Shaping a minibinder against LptE

The surface this binder covers lies along an exposed strand of LptE, the LPS assembly lipoprotein from Niveibacterium, and the loop that follows it. The strand offers hydrophobic side chains and backbone groups available for hydrogen bonding, while the loop carries positive charges. The effects described here, structures and outcomes alike, come from computer predictions and may not match real binding.

The target sequence: MTLSRTIFALALSLLIGACGFHLRGAQPLPFQSIYLSVSAYSEAGAQLRRQIAANGTTRIVDKPEDAEVKLLIVGDAKEKVILSLDTKGRVREYELRQKIVFKVVDRGGREVIPATELNTKREMTFNDAQVLAKEQEEAQIYREMENDLVQRVLRRMSVAQWPLPDAPATQSAPAR

The 64-residue starting binder: DELRELERHPKGIAMIEKYKDKEPGAPEQLLNMVRQGAEPYHIEEYIRLADRLFERQAKKAAAQ

The binder approaches with its third and fourth helices. From the third, Glu28 forms a salt bridge with target Arg90, and Gln29 reaches target Val91. From the fourth, Tyr46, Leu49 and Leu53 cover the hydrophobic patch at target Ile82 and Leu85. Each mutant is built on the running best and compared with it. Substituted residues always belong to the binder, and the residues they contact belong to LptE.

The first mutant combines His42Gln, Glu45Gln and Leu53Phe. His42 grazes Lys80, Glu45 has no steady partner, and Leu53 rests on Leu85. With these substitutions in place, the binder is predicted to bind better, and the mutant becomes the running best. Gln45 packs against Val81 and Ile82 and hydrogen bonds to the Ile82 backbone, Phe53 covers Leu85 and Thr87, and Gln42 still only grazes Lys80. Binder Tyr41 also engages Glu79 and the Lys80 backbone, although binder Gln57 loses a hydrogen bond to Thr87. A closer fit along the strand may explain the gain, but no single substitution can claim it.

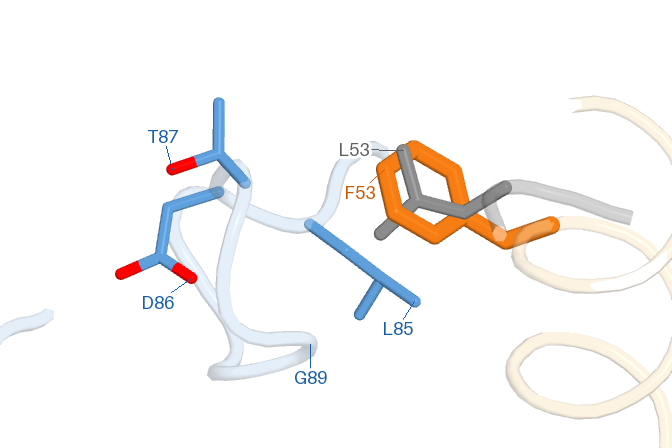
Leu53Phe beside target Leu85, Asp86, Thr87 and Gly89, with the old side chain gray, the new one orange and target residues blue. The close-ups each come from a single predicted structure, whose polar contacts are dashed; the description keeps to bonds found in a majority of the models.

Next come Gln29Asp and Tyr46Leu. Gln29 lies against Arg90 and Val91 and hydrogen bonds to the Val91 backbone. Tyr46 touches Ile82, Leu85, Gly89 and Val91 and bonds to the Gly89 backbone. The likely effect is that predicted binding gets much weaker. The model cannot place this binder reliably. Neither new side chain can donate a hydrogen bond, so both links to the loop are probably lost.

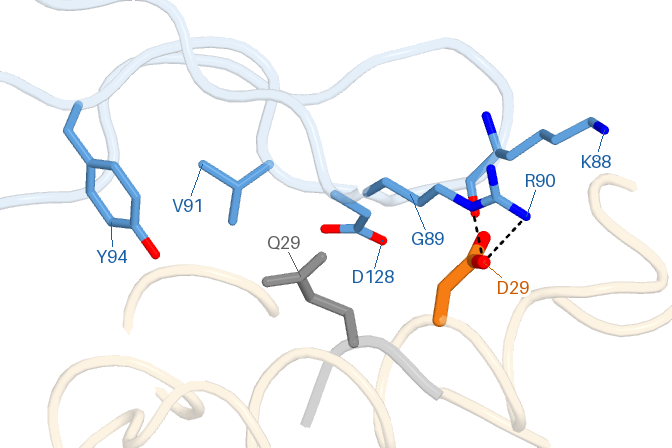
Gln29Asp with target Lys88, Gly89, Arg90, Val91, Tyr94 and Asp128.

Gln36Glu and Tyr41Asn replace a glutamine resting on Val131 and the tyrosine that meets Glu79 and the Lys80 backbone. Think of the pair as a downgrade to predicted binding. Glu36 sits near the like charge of Glu135, and Asn41 only brushes Glu79. Repulsion and lost aromatic packing could both contribute, even though binder Gln42 picks up the Lys80 backbone.

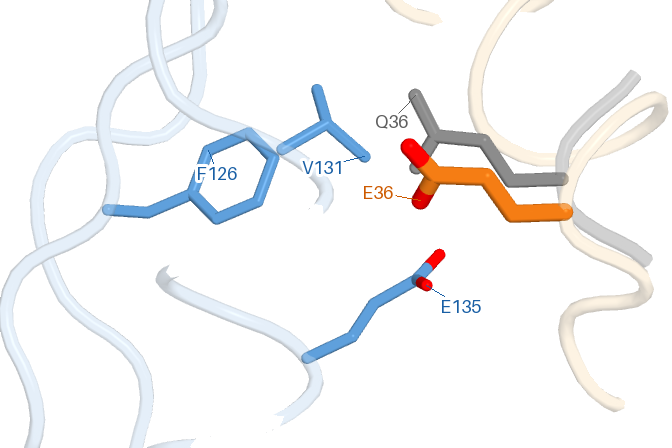
Gln36Glu with target Phe126, Val131 and Glu135.

Gly25Tyr, Ala26Arg and Gln45Glu change two small residues that skim the loop near Lys88, plus the glutamine on Val81 and Ile82. The resulting binder is expected to bind far worse. Its pose shifts, and neither Tyr25 nor Arg26 finds a steady partner. Glu45 forms a salt bridge with Lys80 but lies near Glu138, while binder Glu28 loses its salt bridge and Tyr41 leaves the strand. The new charge pair apparently cannot make up for the disrupted fit.

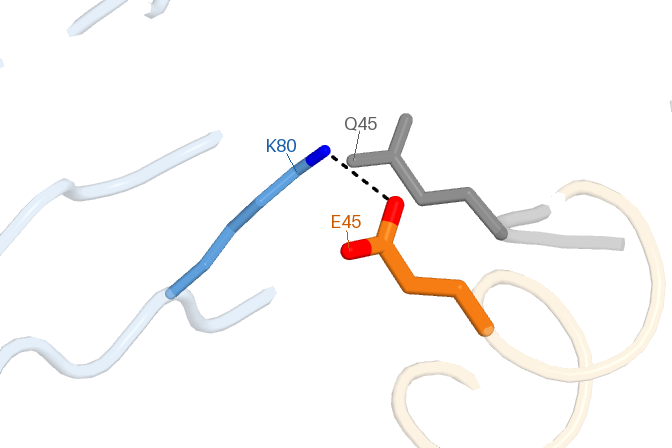
Gln45Glu with target Lys80, the old binder laid onto the new pose.

Tyr41Trp and Phe53Met alter the rings lying on Glu79 and on Leu85 and Thr87, respectively. The likely effect is that computed binding gets neither stronger nor weaker, so the running best stands. Trp41 gives up the backbone hydrogen bond but covers Glu79 and Val81. Met53 spans Leu85 through Thr87, and binder Gln57 regains its bond to Thr87. Both positions seem to accept other large side chains.

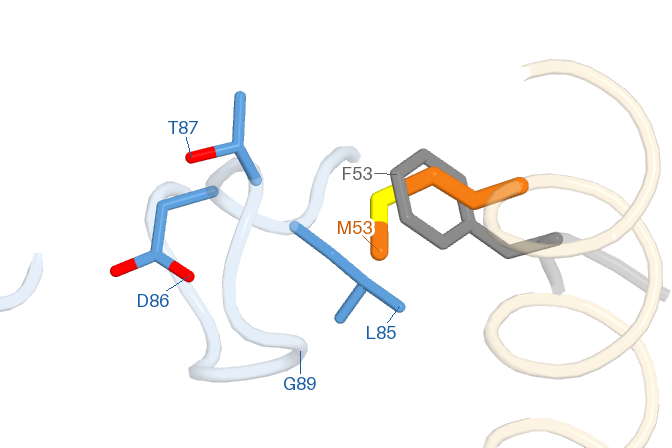
Phe53Met with target Leu85, Asp86, Thr87 and Gly89.

Gln29Leu and Phe53Leu put leucines in place of the glutamine bonded to Val91 and the ring over Leu85 and Thr87. Think of this as a large predicted downgrade. Leu53 keeps both neighbors, but Leu29 lies on Gly89 and Arg90 without the hydrogen bond. Binder Glu28 also loses its salt bridge, and Tyr46 comes off Val91. That pattern casts suspicion on position 29, although the pair is not separated.

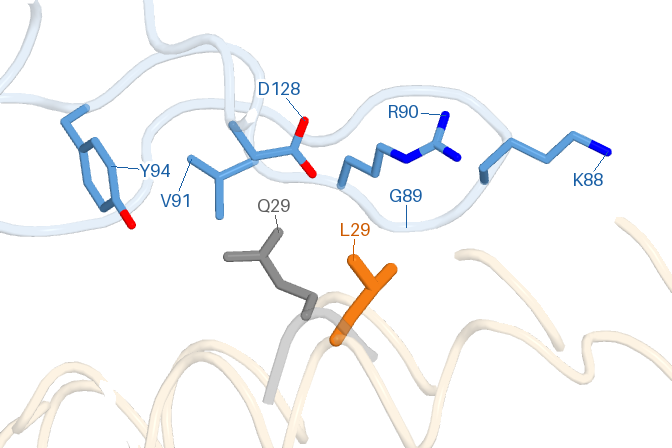
Gln29Leu with target Lys88, Gly89, Arg90, Val91, Tyr94 and Asp128.

Gln29Ile changes the same Val91 partner, together with Leu49Tyr at a residue resting on Ile82. With both in place, the binder is modelled as binding far worse. No dependable pose emerges. Isoleucine cannot supply the glutamine's hydrogen bond, and tyrosine may be too bulky at position 49.

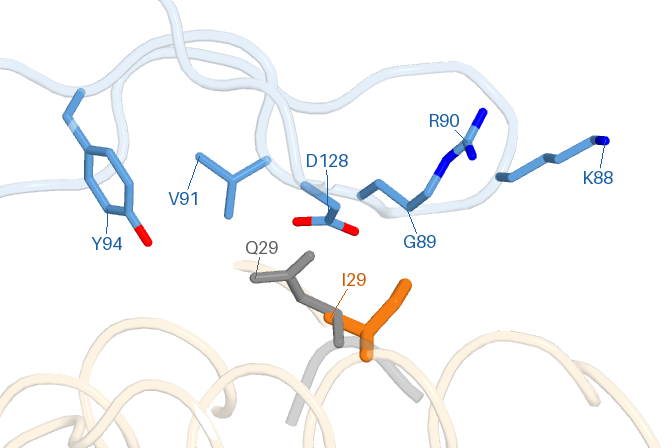
Gln29Ile with target Lys88, Gly89, Arg90, Val91, Tyr94 and Asp128.

Ala26Arg and Gln45Ser replace the alanine skimming Lys88 and the glutamine bonded to the Ile82 backbone. The expected effect is weaker binding. Arg26 hardly touches Lys88, much like the alanine, while Ser45 has no lasting contact. Serine is probably too short to reach the strand.

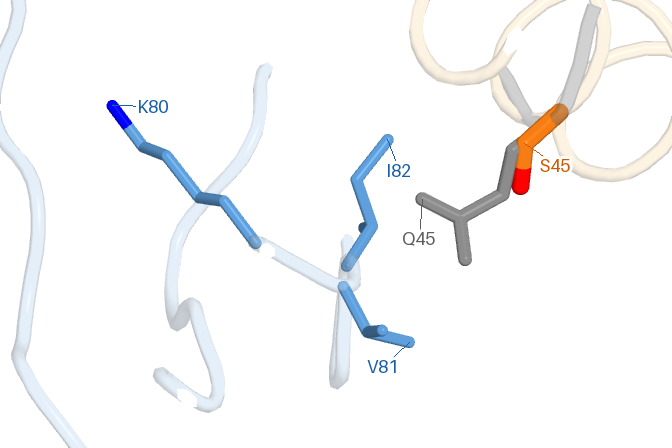
Gln45Ser with target Lys80, Val81 and Ile82.

Glu28Tyr, Gln45Met and Phe54Asp change the salt bridge partner of Arg90, the glutamine on the strand, and a ring lying against Lys88 and Gly89. Think of the trio as a severe downgrade to predicted binding. The binder's placement becomes uncertain. A charge pair, a hydrogen-bonding amide and an aromatic surface disappear together, and any of those losses could matter.

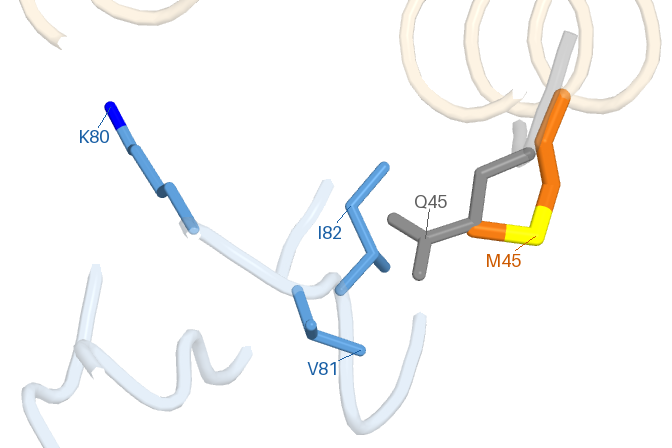
Gln45Met with target Lys80, Val81 and Ile82.

Gln29Arg and Tyr46His revisit the side chains bonded to the backbone at Val91 and Gly89. This binder is predicted to bind far worse, and it has no trustworthy pose. Both replacements can donate hydrogen bonds, but histidine has less reach than tyrosine, and arginine would bring positive charge near Arg90. Geometry and charge may count as much as polarity.

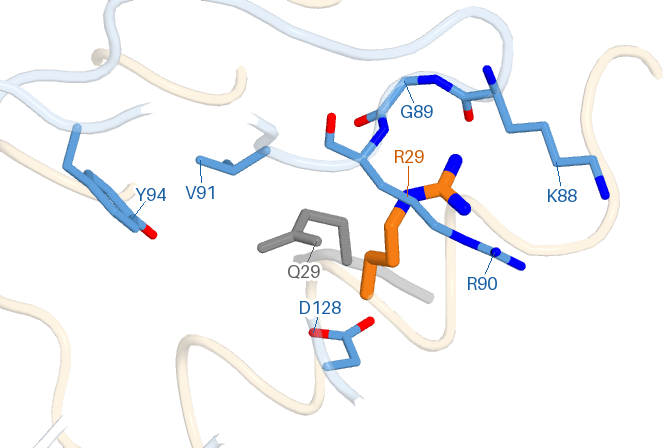
Gln29Arg with target Lys88, Gly89, Arg90, Val91, Tyr94 and Asp128, the mutant laid onto the earlier design's pose.

Tyr46Phe and Phe54Ile alter the tyrosine bonded to Gly89 and the ring against Lys88 and Gly89. The likely effect is that modelled binding gets much weaker. Phe46 still covers Ile82, Leu85 and Val91 but has no hydroxyl to offer Gly89, and Ile54 loses steady contact. Binder Ala26 and Phe53 gain loop contacts, which apparently do not compensate.

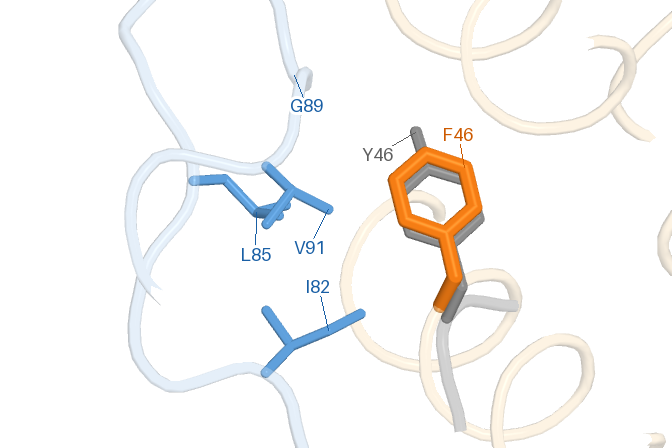
Tyr46Phe with target Ile82, Leu85, Gly89 and Val91.

Gln29Glu and Gln45Arg put charges on the positions bonded to the Val91 and Ile82 backbones. Think of them as a major predicted downgrade. The model settles on no convincing complex. Glutamate has nearly the shape of glutamine but lacks its hydrogen bond donor, and Arg45 might be repelled by Lys80.

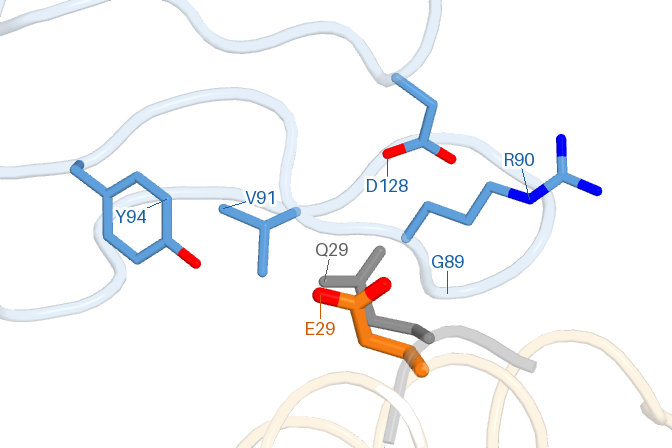
Gln29Glu with target Gly89, Arg90, Val91, Tyr94 and Asp128.

Gln42Arg and Phe54Leu replace a glutamine that just reaches Lys80 and the ring on Lys88 and Gly89. With these in place, the binder is expected to bind worse. Arg42 packs against Lys80, Ile82 and Tyr94 and bonds to the Lys80 backbone, but it also sits near that lysine's charge. Leu54 loses touch with the loop, as isoleucine did. Repulsion, the missing ring or both may outweigh the added contacts.

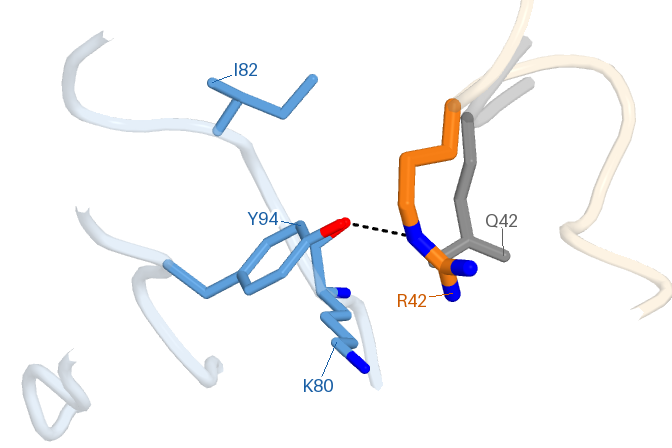
Gln42Arg with target Lys80, Ile82 and Tyr94.

Asn32Leu and Gln36Met lie on the third helix, where Asn32 grazes Asp128 and Gln36 rests on Val131. The predicted effect is stronger binding, and this mutant becomes the running best. Both new side chains pack against Phe126 and Val131, and Leu32 also meets Asp128. Replacing polar amides with hydrophobic groups probably lets the binder bury a second nonpolar patch.

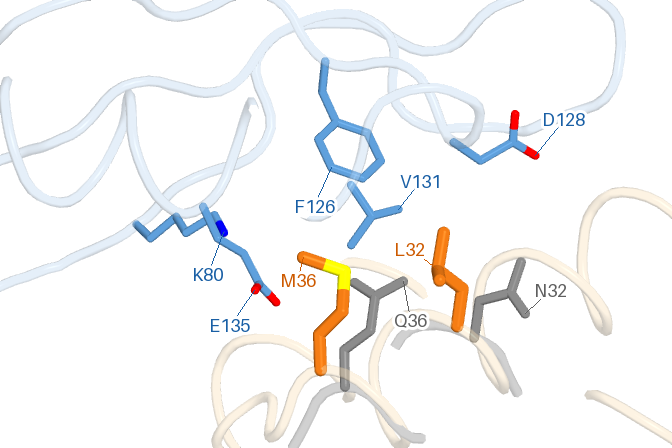
Gln36Met and Asn32Leu with target Lys80, Phe126, Asp128, Val131 and Glu135.

Glu2Ala and Ile43Leu change residues on the first and fourth helices that have no steady target contact. Think of them as neutral for predicted binding. Neither replacement engages LptE, which fits the result, and neither is carried forward.

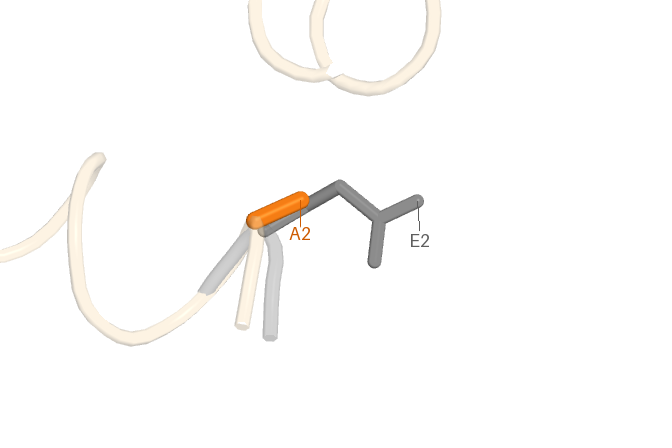
Glu2Ala, with no target residue close enough to draw.

Leu32Pro, Phe53Tyr and Phe54Tyr alter the leucine on Phe126, Asp128 and Val131 and the rings along Leu85 to Gly89. With all three in place, the binder is computed to bind far worse, and its position is unresolved. Proline tends to disrupt helices, making it the leading suspect, but the added hydroxyls cannot be cleared.

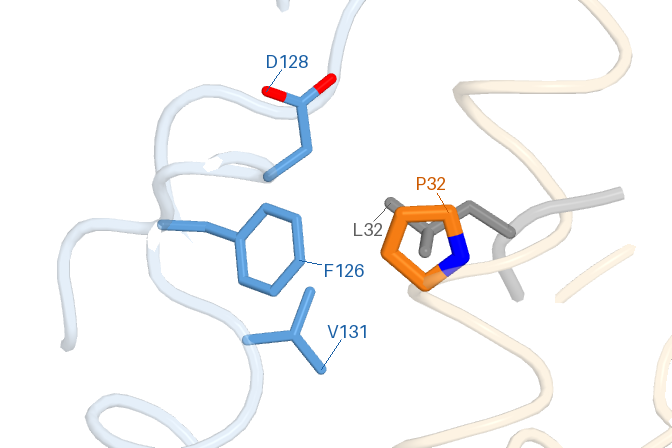
Leu32Pro with target Phe126, Asp128 and Val131.

Glu7Arg changes a residue with no steady target contact, and Leu49Val shortens the leucine on Ile82. The likely effect is that predicted binding gets stronger, making this the running best. Arg7 remains unengaged, while Val49 packs against Leu85, a contact binder Tyr46 gives up. Binder Gln45 adds a hydrogen bond to the Lys80 backbone. The smaller valine may let the helix settle against the strand, though an indirect contribution from Arg7 is possible.

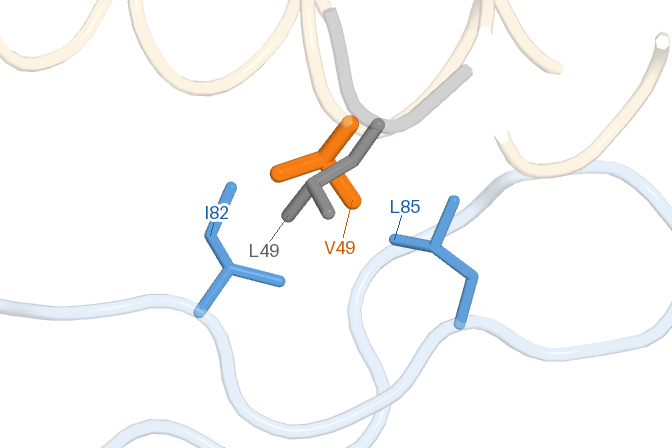
Leu49Val with target Ile82 and Leu85.

Tyr46Met and Ala50Pro replace the tyrosine that covers Ile82 and Val91 and bonds to Gly89, and an alanine skimming Leu85. Think of the pair as a steep downgrade to expected binding. No reliable pose is found. Methionine lacks the ring and hydroxyl, and proline probably distorts the helix carrying much of the interface.

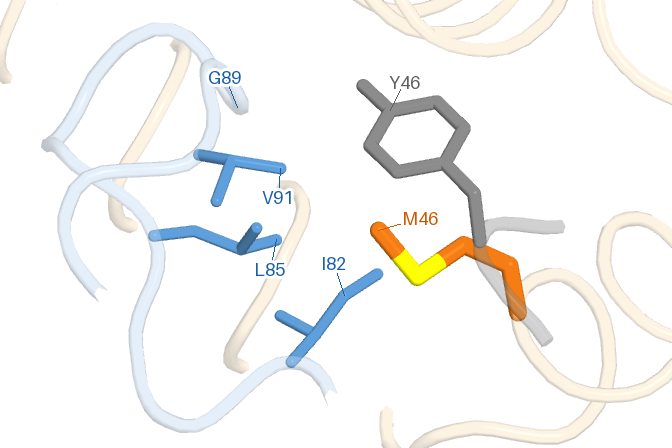
Tyr46Met with target Ile82, Leu85, Gly89 and Val91, the mutant laid onto the earlier design's pose.

The best design overall carries Glu7Arg, Asn32Leu, Gln36Met, His42Gln, Glu45Gln, Leu49Val and Leu53Phe. It is predicted to bind far better than the starting binder, with a confidently modelled interface.

Its sequence: DELRELRRHPKGIAMIEKYKDKEPGAPEQLLLMVRMGAEPYQIEQYIRVADRFFERQAKKAAAQ

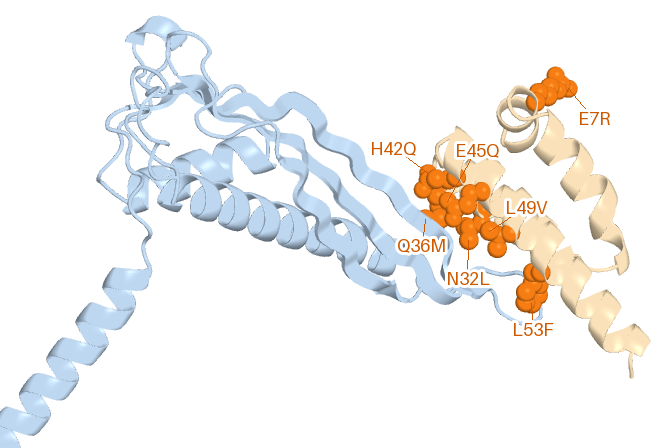
The final complex, with the target pale blue, the binder pale orange and side chains that differ from the start as orange spheres.

The predictions favor a binder that hydrogen bonds to LptE's exposed backbone: Gln29 to Val91, Gln45 to Lys80 and Ile82, and Tyr46 to Gly89. Every mutant that replaces one of these three fares worse, although each also carries other substitutions. Beside them, the preferred design keeps acidic Glu28 opposite target Arg90.

Around those bonds, the predictions favor hydrophobic coverage. Leu32 and Met36 suit target Phe126 and Val131, a compact Val49 suits Leu85, and Phe54 reaches Lys88 and Gly89 where leucine and isoleucine do not. Position 41 seems to want an aromatic ring over Glu79, and position 53 takes phenylalanine or methionine over Leu85 and Thr87. The modelled results argue against negative charge near target Glu135, positive charge near Lys80, prolines within the contact helices, and giving up a backbone hydrogen bond at binder position 29, 45 or 46.